Side-chain choices for an antibody against a RelE/ParE family toxin

A loop rich in asparagine, glycine and serine poses a chemical problem for an antibody. It offers little hydrophobic surface, and its polar groups already hydrogen-bond with water, so a binder must compensate for each one it buries. Such a loop lies at the center of this site on a bacterial RelE/ParE family toxin, part of a toxin-antitoxin system. All structures and binding effects described here are computed, and none is an experimental measurement.

Target sequence: MYSLKLHDKVYDDLKVLDKALIVKIFKKLKQIQQSPKIGENLGNKNGMNLSGFKKVYLDKKRVRIVFEVQDSILTIYTIAIGQRDDMEVYKKAFDRL

Starting antibody Fv: VH: QVQLQESGPGLVKPSETLSLTCTVSGFSISDYQLHWVRQAPGKGLEWLGVIFNNGNTYYNTPFTSRLTISVDTSKNQFSLKLSSVTAADTAVYYCARGWGRDGFHWGQGTLVTVSS VL: EIVLTQSPDFQSVTPKEKVTITCRASQSVGRALHWYQQKPDQSPKLLIKHASKLESGIPSRFSGSGSGTDFTLTINSLEAEDAATYYCQQNGYTPYTFGQGTKLEIK

The predicted pose of the binder on its target:
Amino acid sequence: MYSLKLHDKVYDDLKVLDKALIVKIFKKLKQIQQSPKIGENLGNKNGMNLSGFKKVYLDKKRVRIVFEVQDSILTIYTIAIGQRDDMEVYKKAFDRL
Amino acid sequence: QVQLQESGPGLVKPSETLSLTCTVSGFSISDYQLHWVRQAPGKGLEWLGVIFNNGNTYYNTPFTSRLTISVDTSKNQFSLKLSSVTAADTAVYYCARGWGRDGFHWGQGTLVTVSS
Amino acid sequence: EIVLTQSPDFQSVTPKEKVTITCRASQSVGRALHWYQQKPDQSPKLLIKHASKLESGIPSRFSGSGSGTDFTLTINSLEAEDAATYYCQQNGYTPYTFGQGTKLEIK
């Protein structure tokens, strides 16, 4: 079982979301915490080294969660709503390392 | 304890293929990025390329036509082949392990001289 | 390709003094910037990862700072064993690159 950590900036990501969506997000986080394998591995994307990151979608792919597992800690780096392109979301997570 | 050890011929003739093997212990290569780096005598470090844990490779631009990096998970080894070598390829060759965006853990290095 | 430029190329220093080495990236690499020490006839040794995180087993006199394009390695009280060549390295964007190196010698 993995310890859950939210990057400080993730609280800002959550502030702009309605409460029903936040509830769905935390249910998903619990699922990831039990089985991080459900996340899709990110690798080298357009030259950017995203190795170690995983992503999941929820709410019909309108929400993306980017996270990493290291030393039994699950760290959430970005939660994004679908108006952003994938590379903007990935760069946000990269910058939060 | 993590260890990486390069092996291969120390002398290679011009126009032939330089072939090196990195044998690792203390970790499974299937979980890591595996790199080759070289250093010509008296010069700085030059990154050659990587094989990622999904089998994908990226070779530095000058080497895209000559370099092959491959892995043998059953032997916990990965290898470098550099074709059509010249004296400019004389260097100490290092294998290295990466994880995500962490820094490298390095092998001991092996000198390869390209000479007739 | 992201070019890393170190400064100075060479410095002769007195023991117990503070040494500062800089690394400037031609484009932002976030915190994907690492520092290595290399002594003659040895492989590079990781000192600082992610710009500022001290690698296990490395003396606390070493520290790193910076993000984006400007990075600094500091040795707060130089010891004789610190005579070596120091390299910065980025692995945020392929091709991965190294700085040209900074050689430190003891006066």

Antibody residues carry the prefix HC (heavy chain) or LC (light chain), and residues without a prefix belong to the target. Numbering runs sequentially along each chain and follows no antibody scheme.

In the starting model, target N49 makes hydrogen bonds with HC G100 and HC R101 in CDR-H3, and with LC N91, LC G92 and LC Y96 in CDR-L3. HC R101 also forms a salt bridge with E68, while HC Q33 hydrogen-bonds to S51. This design is the first baseline, and any variant that scores above the baseline replaces it.

The first variant combines LC Y93W and LC T94Q in CDR-L3, and it scores above the baseline. The tyrosine lies against target M48 and F94, whereas the tryptophan covers G47 and M48. LC Q94 keeps the backbone hydrogen bond to G47, and LC Y96 loses its packing against N49. A broad indole may suit the exposed backbone at a glycine, but this pair does not separate the effects of its mutations. Both are carried forward.

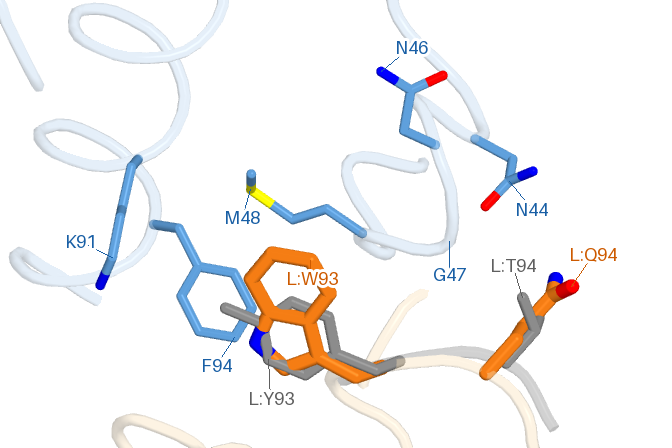
LC Y93W and LC T94Q near target G47, M48 and F94, with old side chains gray, new ones orange and target residues blue. In every panel, a dashed line is a polar contact in that particular model; the text counts only contacts that most of the models share.

HC Q33D with LC W93R scores far below the baseline. Before the change, the CDR-H1 glutamine hydrogen-bonds to S51 and the tryptophan rests on G47 and M48. Afterward the model cannot place the antibody reliably, so there are no new contacts to interpret. Putting charges against these neutral partners may be costly.

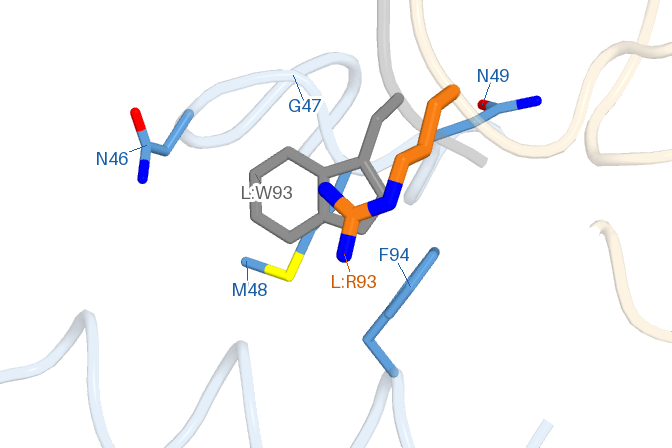
LC W93R near target G47, M48, N49 and F94.

The calculation favors LC G30K together with LC G92L. In CDR-L1, a glycine that only grazes F94 becomes a lysine that lies along D95 and L97 and hydrogen-bonds to the D95 backbone. In CDR-L3, leucine preserves the backbone bond to N49 and adds nonpolar contact with F94. Elsewhere, HC D102 gains a hydrogen bond to Q70, LC K53 a salt bridge to D71 and LC Q94 contact with N44, while HC Q33 loses its bond to S51. The new side chains plausibly fill space that glycine leaves empty, and both join the baseline.

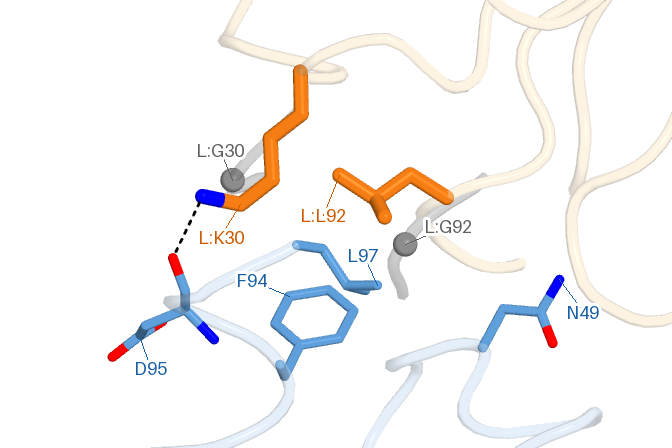
LC G92L and LC G30K with target N49, F94, D95 and L97.

HC Y58D paired with LC L92H scores about level with the baseline. At HC 58 in CDR-H2, either residue only brushes N44. The histidine retains the leucine's contacts and also reaches L97, whose backbone gains a hydrogen bond from LC K30. However, HC F52 loses contact with N44, and HC R101 loses its N49 packing and its bond to the S51 backbone. Gains and losses may cancel, and the baseline stands.

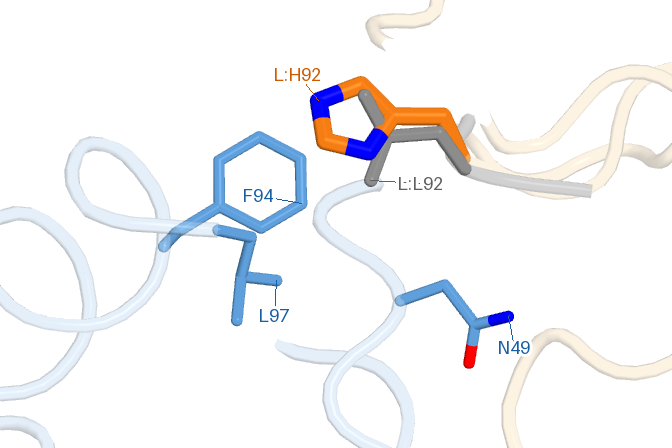
LC L92H beside target N49, F94 and L97.

On its own, LC K30V is disfavored by the calculation. Valine makes only marginal contact with L97, giving up the lysine's packing and its hydrogen bond to the D95 backbone. This single mutation suggests that the position needs reach, a hydrogen-bond donor or both, so lysine stays.

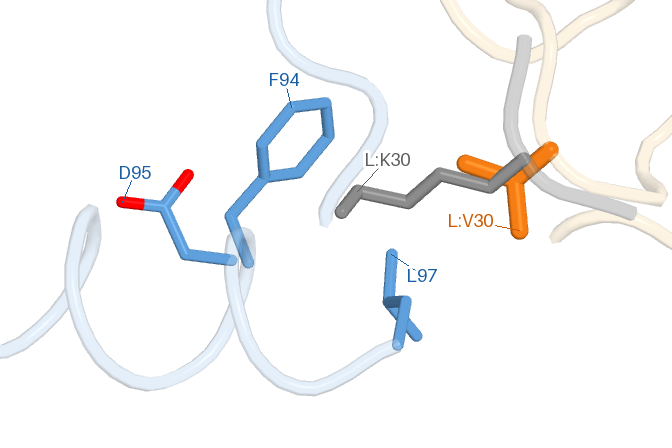
LC K30V near target F94, D95 and L97.

LC W93V scores below the baseline. The tryptophan now spans G47, M48 and F94, while valine scarcely reaches G47 and F94 and leaves M48 altogether. The salt bridge from LC K53 to D71 also disappears. Hydrophobic character alone seems insufficient when the side chain is too small to cover the patch, and the mutation is dropped.

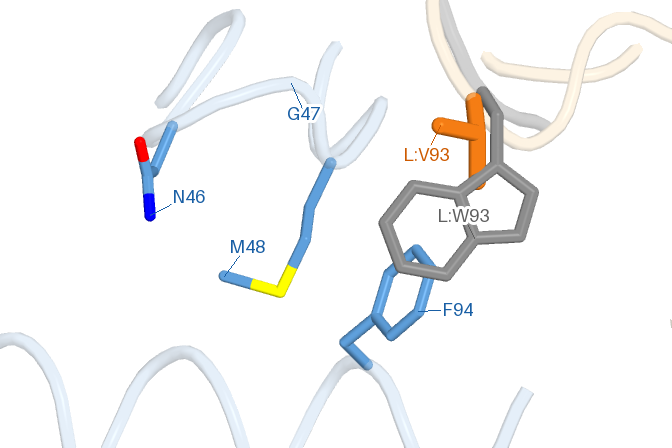
LC W93V with target N46, G47, M48 and F94.

LC Q94T, which returns this position to its starting residue, scores above the baseline. Glutamine and threonine both touch and hydrogen-bond to N44, and both pair their backbone with G47, so the local contacts do not explain the difference. Farther away, HC Q33 regains its bond to S51 and HC N54 meets N41, although LC K53 loses its salt bridge. The compact threonine may let the heavy chain settle more closely. It is carried forward, and the result suggests that tryptophan supplies the gain in the first variant.

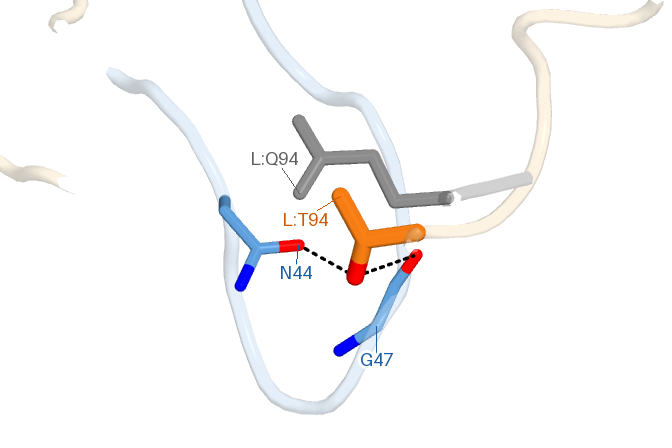
LC Q94T next to target N44 and G47.

The combination of LC K30G and LC L92V is strongly disfavored. Glycine loses the bond to the D95 backbone and has no persistent contact with the target. Valine still bonds to N49 through its backbone and touches F94, while HC N54 parts from N41. Losing the lysine is the more visible cost and agrees with LC K30V, but the shorter side chain at LC 92 may contribute. Neither mutation is kept.

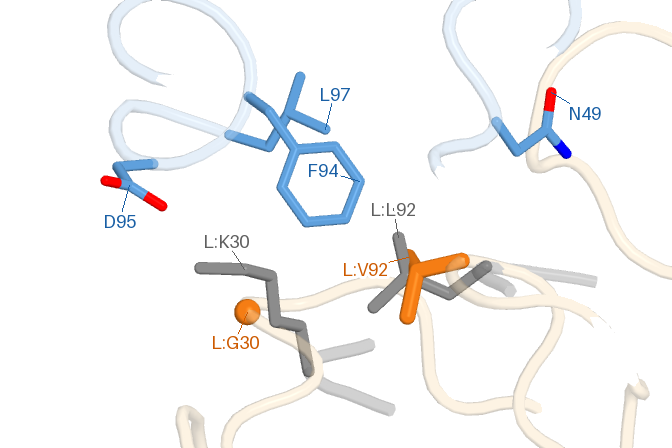
LC L92V and LC K30G with target N49, F94, D95 and L97.

With LC W93E alone, the design scores far below the baseline. Glutamate holds on to F94 but leaves G47 and M48. The bond from LC K30 to D95 and the contact between HC N54 and N41 go as well. A carboxylate probably pays heavily for shedding water beside methionine and phenylalanine, which offer it no compensating charge. Tryptophan remains.

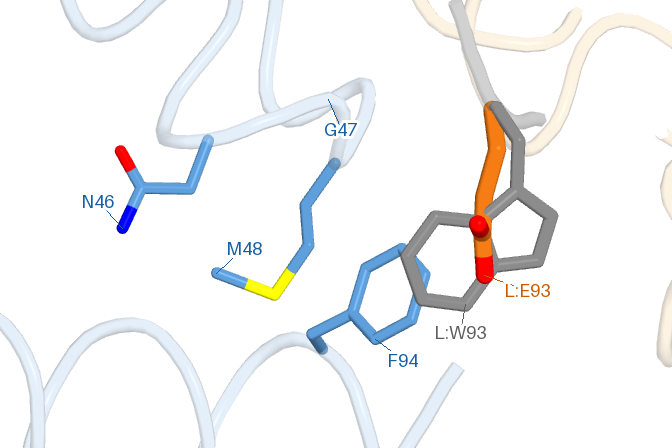
LC W93E near target N46, G47, M48 and F94.

The calculation disfavors HC W99E combined with LC W93R. In CDR-H3, HC W99 lies across G52, E68 and Q70, whereas glutamate finds no lasting partner and may be repelled by E68. The arginine retains only F94 from its patch. Hydrogen bonds from HC D102 to Q70 and from LC T94 to N44 vanish, along with the HC N54 contact. Since both tryptophans change together, the cost cannot be divided between them, and the baseline keeps both.

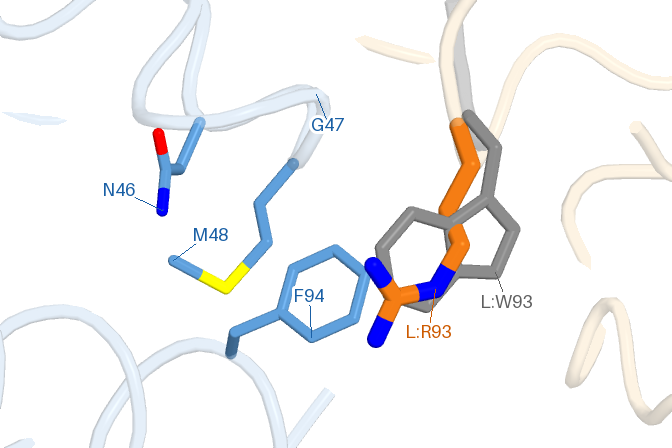
LC W93R beside target N46, G47, M48 and F94.

A variant carrying HC F52I and LC T94R scores far below the baseline. The CDR-H2 phenylalanine sits against G43, N44 and S51, but isoleucine only skims this stretch. Arginine keeps the backbone bond to G47 and touches N44 and G47, yet lacks the threonine's hydrogen bond to N44. HC Y58 picks up contacts with N44, while HC Q33 loses its bond to S51. Removing a flat ring and enlarging a small polar residue could each disturb the fit to the loop, and the pair is set aside.

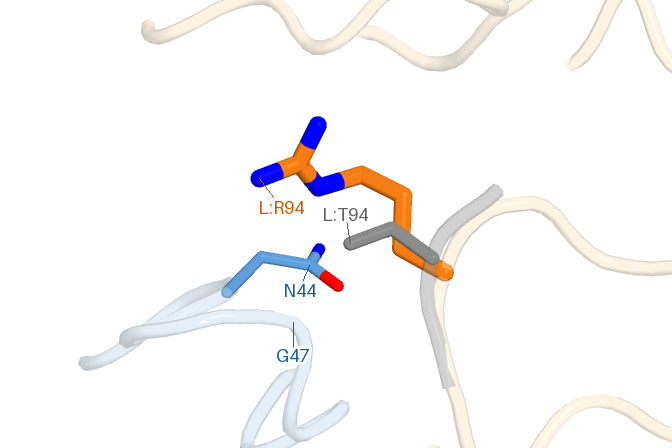
LC T94R next to target N44 and G47.

HC W99Y plus HC R101W is strongly disfavored by the calculation. Tyrosine gives up G52, E68 and Q70 for glancing contact with N41 and K54. The new tryptophan at HC 101 touches N49, L50, G52, F53, E68 and L97 and keeps the bond to the N49 backbone, but loses the E68 salt bridge and the bond to S51. Other contacts shift in both directions. Wider packing may be poor compensation for covering an acid without a countercharge, though the tyrosine could also account for the drop. The baseline is unchanged.

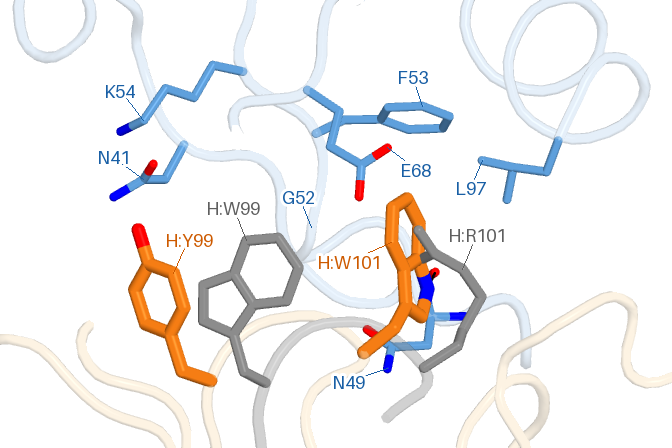
HC R101W and HC W99Y among target N49, G52, F53, E68 and L97.

Together, HC D102S and LC L92Y score below the baseline. Serine in CDR-H3 loses the aspartate's hydrogen bond to Q70 and finds no stable replacement. Tyrosine keeps the leucine's contacts, reaches L97 and adds a hydrogen bond to the F94 backbone. Either the aspartate matters more than these additions or the larger ring carries a cost that the contacts do not reveal. Neither mutation goes forward.

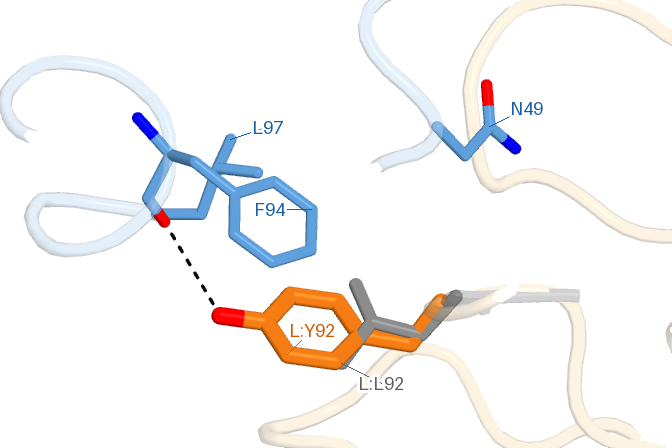
LC L92Y beside target N49, F94 and L97.

LC W93V, now made on the baseline containing LC T94, is again disfavored. Coverage of G47, M48 and F94 shrinks to faint contact with G47 and F94. This time LC K30 loses its bond to D95 and LC T94 its bond to N44, suggesting that the indole also helps position its neighbors. Tryptophan is retained.

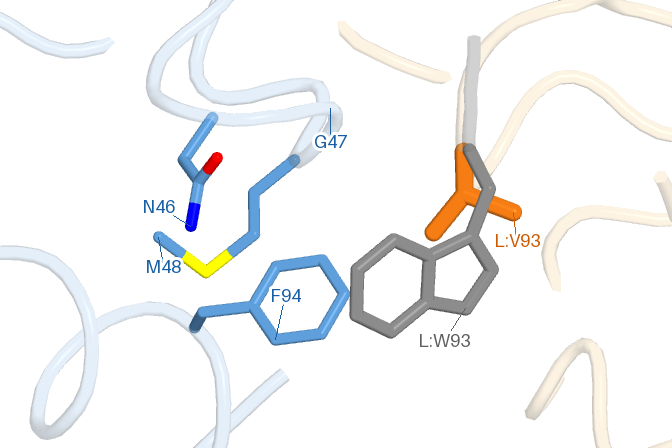
LC W93V near target N46, G47, M48 and F94.

LC Y96F scores above the baseline. Removing the hydroxyl from this CDR-L3 ring removes a hydrogen bond to N49, though the ring still rests on that residue. HC R101 also loses its packing against N49, so the contacts do not account for the gain. One possibility is that N49 has enough other partners, and the hydroxyl costs more to bury than its bond returns. The mutation is kept.

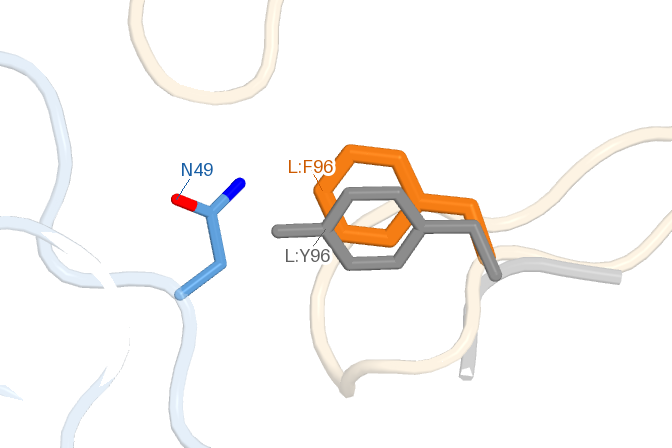
LC Y96F beside target N49.

The best design overall differs from the start by LC G30K, LC G92L, LC Y93W and LC Y96F. It scores far above the starting antibody, and its interface is predicted with confidence.

Final antibody Fv: VH: QVQLQESGPGLVKPSETLSLTCTVSGFSISDYQLHWVRQAPGKGLEWLGVIFNNGNTYYNTPFTSRLTISVDTSKNQFSLKLSSVTAADTAVYYCARGWGRDGFHWGQGTLVTVSS VL: EIVLTQSPDFQSVTPKEKVTITCRASQSVKRALHWYQQKPDQSPKLLIKHASKLESGIPSRFSGSGSGTDFTLTINSLEAEDAATYYCQQNLWTPFTFGQGTKLEIK

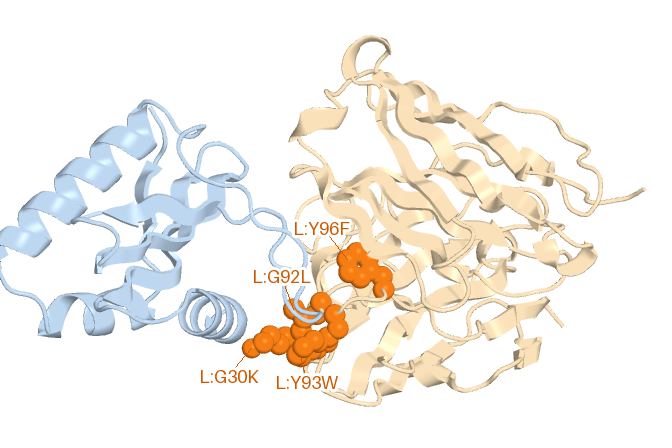
The whole final complex, with the target pale blue, the antibody pale orange and the side chains that differ from the start as orange spheres.

The predictions favor a binder that holds the target loop around G47 and N49 largely through backbone hydrogen bonds and covers the nonpolar surface nearby. Single mutations give the clearest preferences: a large aromatic at LC 93 over G47, M48 and F94, a long donor such as lysine at LC 30 reaching D95, threonine over glutamine at LC 94 beside N44, and phenylalanine over tyrosine at LC 96.

Paired mutations give less certain support to leucine at LC 92 against F94 and to aromatic rings at HC 52 and HC 99. The same holds for the heavy chain's polar pairings: HC R101 with E68, HC D102 with Q70 and HC Q33 with S51. The calculation argues against small or charged residues at LC 93, short ones at LC 30, and combinations that trade those polar pairings for extra packing.